# Reading an antibody interface with Arabidopsis HUA2

The target is ENHANCER OF AG-4 protein 2 (HUA2) from Arabidopsis thaliana, in a sequence that may represent a single domain. The site of interest lies mostly on helices, with some loop residues alongside, and the binder is an antibody Fv.

Target sequence: EAAISRDAFEGMLETLSRTRESIGRATRLAIDCAKYGLASEVVELLIRKLESESHFHRKVDLFFLVDSITQHSHSQKGIAGASYVPTVQAALPRLLGAAAPPGTGASDNRRKCLKVLKLWLERKVFPESLLRRYIDDIRASG

Starting design: VH: QVQLVESGGGLVKPGGSLRLSCAASGFTFSDYYMHWIRQAPGKGLEWVSYISSSGSYIYYADSVKGRFTISRDNAKSSLYLQMNSLRAEDTAVYYCAREVVTREYNPWAGYFDYWGQGTLVTVSS VL: DIQMTQSPSSLSASVGDRVTITCQASQDIQNYLNWYQQKPGKAPKLLIYDASNLKTGVPSRFSGSGSGTDFTFTISGLQPEDIATYYCQQYSNEPLTFGGGTKVEIK

A model of the two together, with the target as the first chain:
Amino acid sequence: EAAISRDAFEGMLETLSRTRESIGRATRLAIDCAKYGLASEVVELLIRKLESESHFHRKVDLFFLVDSITQHSHSQKGIAGASYVPTVQAALPRLLGAAAPPGTGASDNRRKCLKVLKLWLERKVFPESLLRRYIDDIRASG
Amino acid sequence: QVQLVESGGGLVKPGGSLRLSCAASGFTFSDYYMHWIRQAPGKGLEWVSYISSSGSYIYYADSVKGRFTISRDNAKSSLYLQMNSLRAEDTAVYYCAREVVTREYNPWAGYFDYWGQGTLVTVSS
Amino acid sequence: DIQMTQSPSSLSASVGDRVTITCQASQDIQNYLNWYQQKPGKAPKLLIYDASNLKTGVPSRFSGSGSGTDFTFTISGLQPEDIATYYCQQYSNEPLTFGGGTKVEIK
Repeated sequence: EAAISRDAFEGMLETLSRTRESIGRATRLAIDCAKYGLASEVVELLIRKLESESHFHRKVDLFFLVDSITQHSHSQKGIAGASYVPTVQAALPRLLGAAAPPGTGASDNRRKCLKVLKLWLERKVFPESLLRRYIDDIRASG
Repeated sequence: QVQLVESGGGLVKPGGSLRLSCAASGFTFSDYYMHWIRQAPGKGLEWVSYISSSGSYIYYADSVKGRFTISRDNAKSSLYLQMNSLRAEDTAVYYCAREVVTREYNPWAGYFDYWGQGTLVTVSS
Repeated sequence: DIQMTQSPSSLSASVGDRVTITCQASQDIQNYLNWYQQKPGKAPKLLIYDASNLKTGVPSRFSGSGSGTDFTFTISGLQPEDIATYYCQQYSNEPLTFGGGTKVEIK
């Protein structure tokens, strides 16, 4: 069952699109993986997919999935989904470094990632000082 | 068919309180973010507050923060706005509005496909 | 806060005319801009979302364009039922903000 959920999630990443349906299904699979204690494996897979992705629009799709998983997990206090918040927090340097790289080709990526970080700040998903530092870092790298 | 009906408006003196209600029908209320938006007589639109579908996320405009409380009861398909310490500048028609659910994923959509007809709040000595 | 400057504040035009309304944001809002129609005594009604997308059921004479800071709303052939005040609204940043409105009247 754990292997089936992990394999389903990995397969979903290959066909991920920016639709609510696609991101919603992938989010549900990620939450199921966390029920089997696989949250760290899911986040590492997301990091590796982001780092290996060559197309900037696909990096945004993957980062929007990270947002969906994180916010879903944050809103479900005291249940299995909540296990993603600490894991994503620890992974933010690699996730943001891959999704919002410096350079003129990724300016849209940086703007979209900044919008997500600002939303996380307003919703108190992560510590304020941490989020403000990442926001400043992304603004400086442009 | 989607309907939103506000009630609870009226005349109140400065420093007073009112509680607005918005009764929803024709859709699954618990799936939607809900907003309050107001319009002073002869003036434009001003966003006031929103509440997420579960009630977990709540945000206020600075002009009302600390005085107004948004809430929802998903079992009754109802949205509320408790308004305390009312001021003359709070005089407006208050609309409840449903945030659209789109096919494309956006962490927040920010636009309103259905509005109620509004309820008038007058704050006057 | 993002300031939305809408112009003109009012206009008069004849039936069949092309009407253009502009909206300028105080900072880059990408395409996170919507247009609403409000008839006298009624609630606003969404016409266009994300700068250029026509809501289902809205007549094709309405259109929108623009990105960044400069946005345009157009009625290609004004009809009597189009008498209303039109508002732009950004949702790039909280708080959500509206333009000051454009009142459209028939000559």

All structures and outcomes here are computed by a structural model, so they are plausible but untested by experiment. Numbering runs sequentially along each chain and follows no antibody scheme. Each variant is compared with the baseline, the best design so far.

## Heavy-chain p.Tyr57Glu

The starting design has no reliable placement on HUA2, so the partners of Tyr57 in CDR-H2 are unknown. What happens when this aromatic ring gives way to an acid?

Prediction: The variant probably ranks worse, and the baseline stays. Its placement is also uncertain, so contacts offer no explanation.

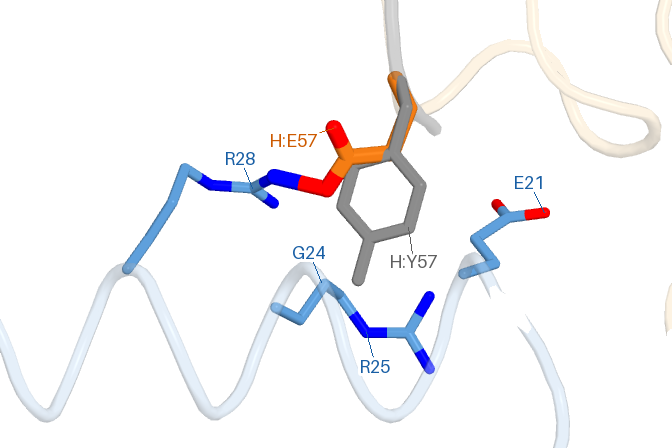
Heavy-chain p.Tyr57Glu, with the old side chain gray, the new one orange, and target Glu21, Gly24, Arg25 and Arg28 blue. Each close-up shows one of several predicted models, with close polar atoms joined by dashes; the text counts only contacts that most of the models share.

## Heavy-chain p.Trp108Ala

Trp108 in CDR-H3 likewise has no assignable partners. How does trimming it to a methyl group affect the design?

Prediction: Predicted binding is probably reduced, and tryptophan is kept. Lost hydrophobic surface could be responsible, but neither structure is trustworthy enough to show that.

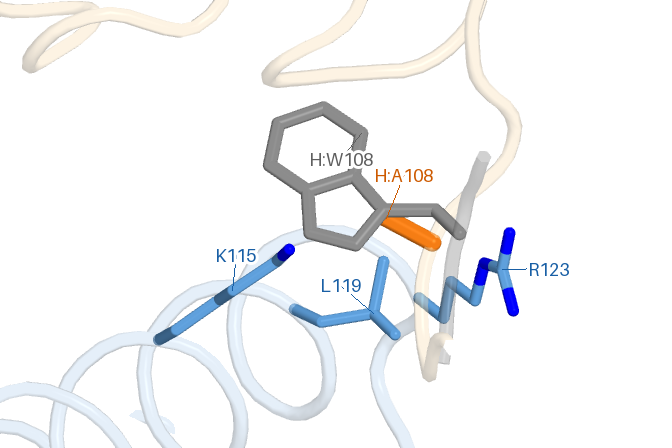
Heavy-chain p.Trp108Ala with target Lys115, Leu119 and Arg123.

## Light-chain p.Asn93Asp

Asn93 sits in CDR-L3, its contacts also undefined. Aspartate has nearly the same shape but a negative charge. Does the difference matter?

Prediction: This variant ranks far better and becomes the baseline. The complex now has a credible arrangement, with light-chain Asp93 forming a salt bridge to target Lys118. That charge pair plausibly helps fix the antibody's position.

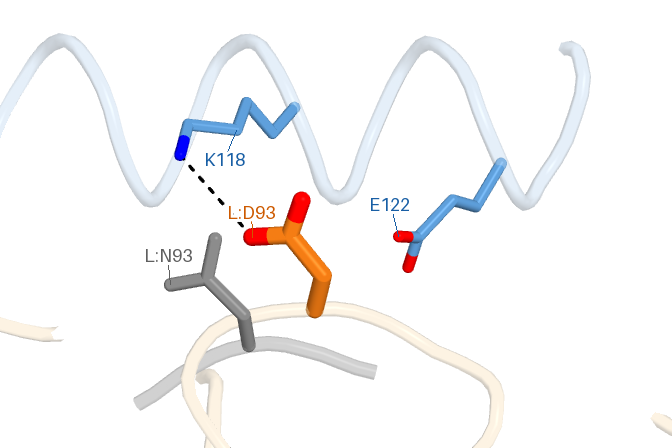
Light-chain p.Asn93Asp with target Lys118 and Glu122.

## Heavy-chain p.Tyr105Phe

Tyr105 in CDR-H3 nestles against target Arg20, Ile23, Phe64 and Ser68. It hydrogen-bonds to target Asp67 and the Ser68 backbone, while its own backbone pairs with that of target Arg18. What follows from removing its hydroxyl?

Prediction: Predicted binding is greatly reduced, and the swap is dropped. No dependable arrangement remains, suggesting that the hydroxyl's hydrogen bonds anchor the loop in a way the ring alone cannot.

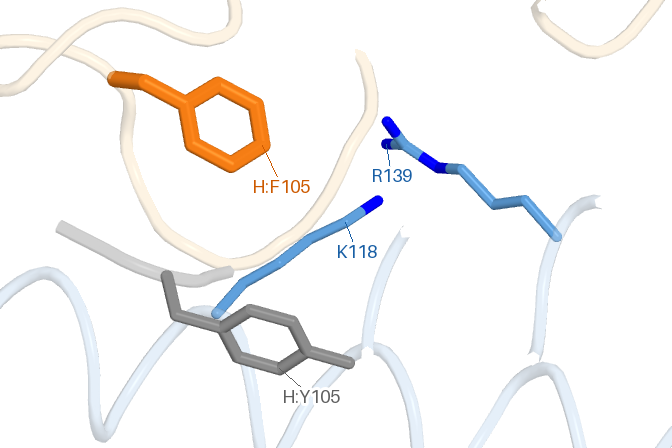
Heavy-chain p.Tyr105Phe with target Lys118 and Arg139.

## Heavy-chain p.Tyr57Phe

In the baseline, Tyr57 lies against target His74 and Arg123 and hydrogen-bonds to that histidine. How does phenylalanine fare in CDR-H2?

Prediction: It ranks far worse, so tyrosine stays. The antibody's placement becomes uncertain, perhaps because phenylalanine has no hydroxyl to offer target His74.

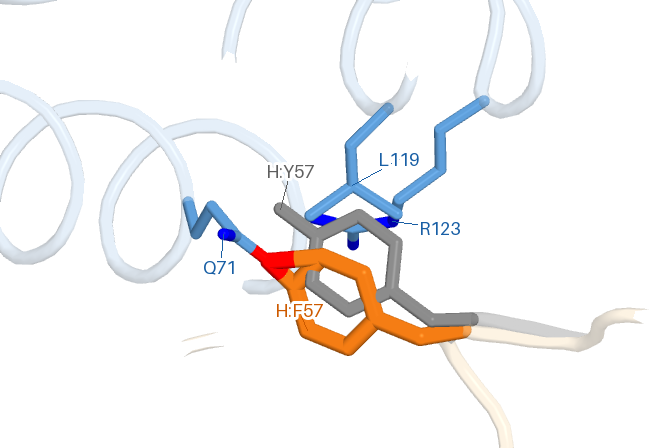
Heavy-chain p.Tyr57Phe with target Gln71, Leu119 and Arg123.

## Heavy-chain p.Arg103His

Arg103 in CDR-H3 meets target Arg20 through a hydrogen bond between their backbones. What does a shorter, mostly neutral side chain do here?

Prediction: The variant ranks far worse and is set aside, with no reliable placement. The contacts do not explain this, since histidine has the same backbone. An effect on loop shape is possible.

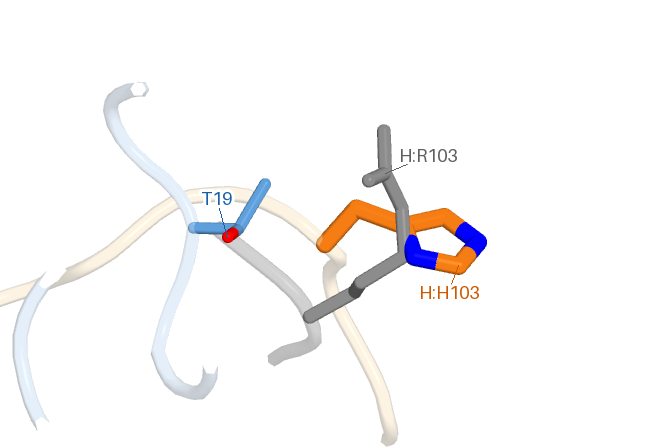
Heavy-chain p.Arg103His with target Thr19.

## Heavy-chain p.Val101Leu + light-chain p.Glu94Arg

Heavy-chain Val101 in CDR-H3 rests against target Arg20. Light-chain Glu94 in CDR-L3 touches target Glu122, which shares its charge. What comes of lengthening the first and reversing the charge of the second?

Prediction: Predicted binding is greatly improved, and both swaps enter the baseline. Heavy-chain Leu101 still contacts target Arg20. Light-chain Arg94 forms a salt bridge with target Glu122, although it lies near the target's positive Arg123, and heavy-chain Tyr50 gains a hydrogen bond to the same glutamate. Turning repulsion into attraction is a likely contribution, but neither swap is tested alone.

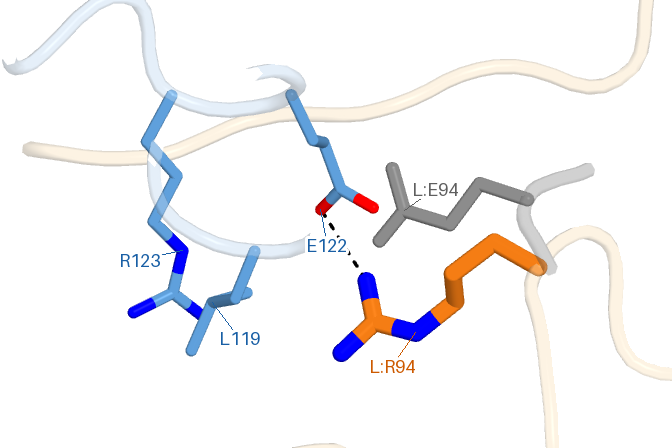
Light-chain p.Glu94Arg with target Leu119, Glu122 and Arg123.

## Heavy-chain p.Pro107Ala

Pro107 in CDR-H3 sits against target Phe64. How does the design respond to a smaller residue that gives the backbone more freedom?

Prediction: It ranks far worse, and proline remains. The complex loses its clear arrangement. Proline probably supplies both a nonpolar contact and a restraint on the loop between heavy-chain Tyr105 and Trp108.

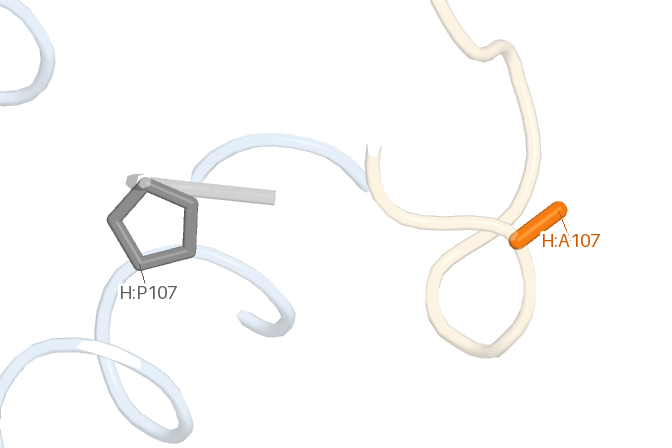
Heavy-chain p.Pro107Ala, with no target residue near enough to draw.

## Heavy-chain p.Arg103His on the current baseline

Arg103 still pairs with the backbone of target Arg20, but the baseline now carries heavy-chain Leu101 and light-chain Arg94. How does histidine fare in this setting?

Prediction: Predicted binding is again greatly reduced, and arginine is retained. The antibody docks differently, with heavy-chain His103 touching target Phe64, Lys115 and Leu119 and hydrogen-bonding to target Asp67. Both histidine variants suggest that arginine supports the baseline's arrangement indirectly. New contacts at one residue need not mean a better complex.

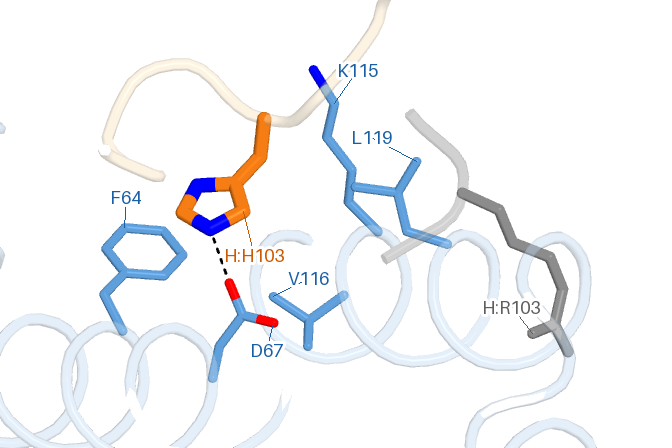
Heavy-chain p.Arg103His with target Phe64, Asp67, Lys115, Val116 and Leu119.

## Heavy-chain p.Leu101Ile

Leu101 leans on target Arg20. Isoleucine has the same atoms but branches nearer the backbone. Are the two interchangeable?

Prediction: Isoleucine ranks far worse, leaving leucine in place. No trustworthy placement emerges. Early branching might strain the loop, but similarly branched valine allows a defined complex in an earlier baseline, so branching alone is an incomplete explanation.

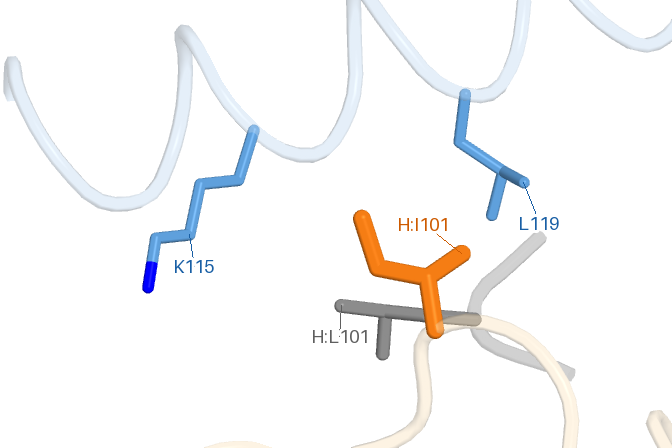
Heavy-chain p.Leu101Ile with target Lys115 and Leu119.

## Heavy-chain p.Glu104Asp + light-chain p.Ser92Asp

Heavy-chain Glu104 in CDR-H3 contacts target Arg18, while light-chain Ser92 in CDR-L3 hydrogen-bonds through its backbone to target Lys115. What does aspartate at both positions do?

Prediction: The variant ranks better and becomes the baseline. Light-chain Asp92 keeps the backbone bond and adds a salt bridge to target Lys115. Heavy-chain Asp104 only grazes target Arg18, Thr19 and Arg20, and heavy-chain Pro107 shifts from target Phe64 to Leu119. The added charge pair may explain the gain, though the swaps' effects cannot be separated.

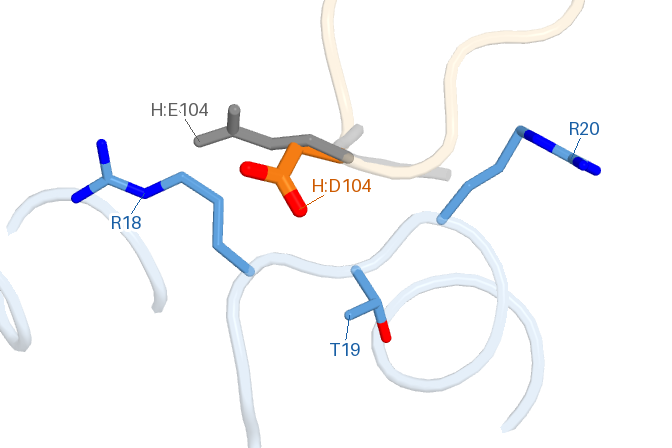
Heavy-chain p.Glu104Asp with target Arg18, Thr19 and Arg20.

## Heavy-chain p.Leu101Asp

Leu101 presents a nonpolar surface to the positively charged target Arg20. What if it offers an acid instead?

Prediction: Predicted binding is sharply reduced, and the baseline holds. Heavy-chain Asp101 hardly reaches target Arg20 and forms no salt bridge. Heavy-chain Tyr105 and Asn106 pick up contacts with that arginine, but heavy-chain Tyr57 loses target Ser75 and heavy-chain Trp108 loses target Lys112. Arginine has a hydrocarbon stem as well as a charged tip, and this position seems better suited to packing than to charge pairing.

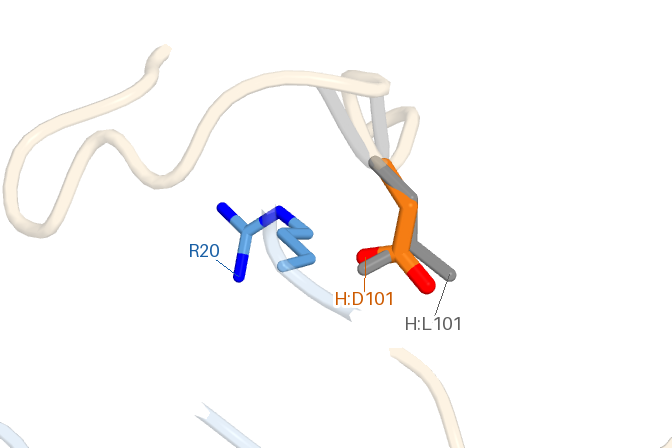
Heavy-chain p.Leu101Asp with target Arg20.

## Heavy-chain p.Trp108Ile

Trp108 now spans target Phe64, Lys112 and Lys115. How does a compact hydrophobic side chain compare?

Prediction: The variant ranks far worse and is not carried forward. Heavy-chain Ile108 touches target Lys115 and Leu119, giving up Phe64 and Lys112. Neighboring contacts rearrange, and light-chain Gln30 loses its hydrogen bond to target Arg111. The broad indole ring probably covers a surface that smaller residues cannot, which also fits the tentative alanine result.

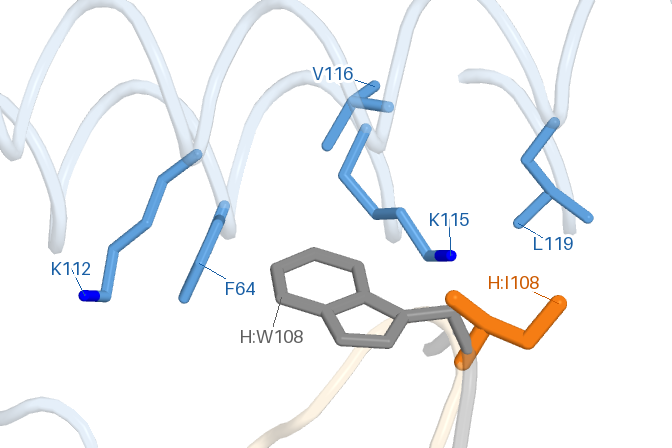
Heavy-chain p.Trp108Ile with target Phe64, Lys112, Lys115, Val116 and Leu119.

## Heavy-chain p.Tyr57Asp + light-chain p.Tyr32Gln

Heavy-chain Tyr57 hydrogen-bonds to target His74 and the Gln71 backbone, and lies against target His74, Ser75 and Arg123. Light-chain Tyr32 in CDR-L1 rests on target Lys115. What happens when smaller polar groups replace both rings?

Prediction: The pair ranks far worse, and both tyrosines stay. Heavy-chain Asp57 forms a salt bridge with target Arg123, and light-chain Gln32 hydrogen-bonds to target Lys115. However, position 57 lets go of target Gln71, His74 and Ser75, while heavy-chain Tyr33 loses target Arg123 and heavy-chain Tyr50 loses its bond to target Glu122. These losses appear to outweigh the gains, though neither swap can be blamed individually.

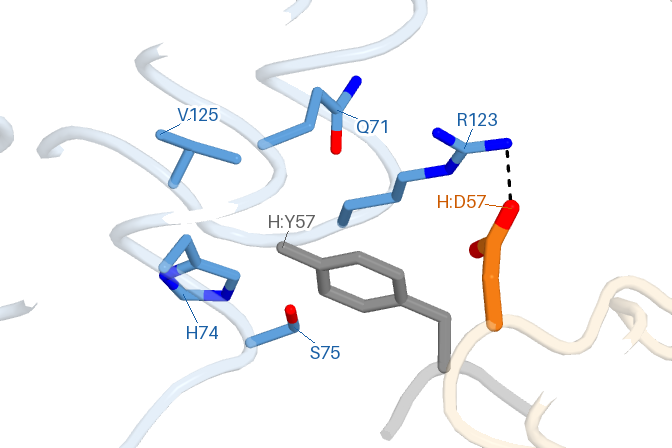
Heavy-chain p.Tyr57Asp with target Gln71, His74, Ser75, Arg123 and Val125.

## What HUA2 asks of a binder

The best design combines heavy-chain p.Val101Leu + p.Glu104Asp with light-chain p.Ser92Asp + p.Asn93Asp + p.Glu94Arg. It ranks far better than the start, and its interface is predicted with confidence.

Final design: VH: QVQLVESGGGLVKPGGSLRLSCAASGFTFSDYYMHWIRQAPGKGLEWVSYISSSGSYIYYADSVKGRFTISRDNAKSSLYLQMNSLRAEDTAVYYCAREVLTRDYNPWAGYFDYWGQGTLVTVSS VL: DIQMTQSPSSLSASVGDRVTITCQASQDIQNYLNWYQQKPGKAPKLLIYDASNLKTGVPSRFSGSGSGTDFTFTISGLQPEDIATYYCQQYDDRPLTFGGGTKVEIK

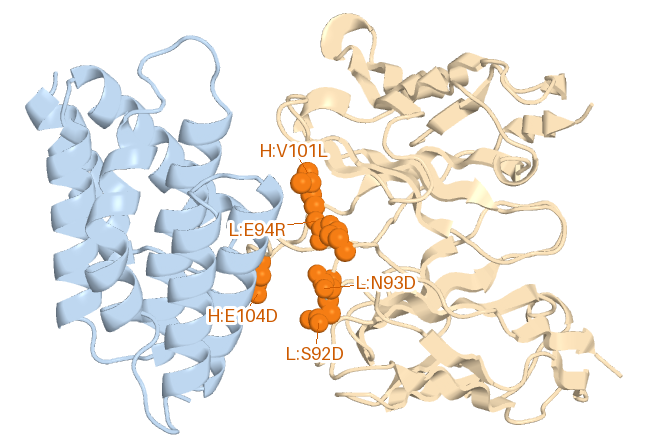
The final complex, with the target pale blue, the binder pale orange, and side chains that differ from the start as orange spheres.

The predictions favor a light-chain CDR-L3 whose charges complement the target helix: Asp92 facing target Lys115, Asp93 facing target Lys118, and Arg94 facing target Glu122. Of these, only Asp93 is tested in isolation.

In heavy-chain CDR-H3, they favor Leu101 against target Arg20, Tyr105 with its hydroxyl near target Asp67 and Ser68, Pro107 beside target Leu119, and the large ring of Trp108 across target Phe64, Lys112 and Lys115. Heavy-chain Arg103 is preferred over histidine despite making contact through its backbone. Heavy-chain Tyr57 supplies a ring and a hydroxyl at target His74, while heavy-chain Tyr33 and Tyr50 engage target Arg123.

The predictions argue against stripping the hydroxyl from heavy-chain Tyr57 or Tyr105, shrinking the interface aromatics, replacing the CDR-H3 proline with alanine, or exchanging heavy-chain Leu101 for isoleucine or aspartate. They favor an added acid where it reaches a positive partner without sacrificing packing that is already in place.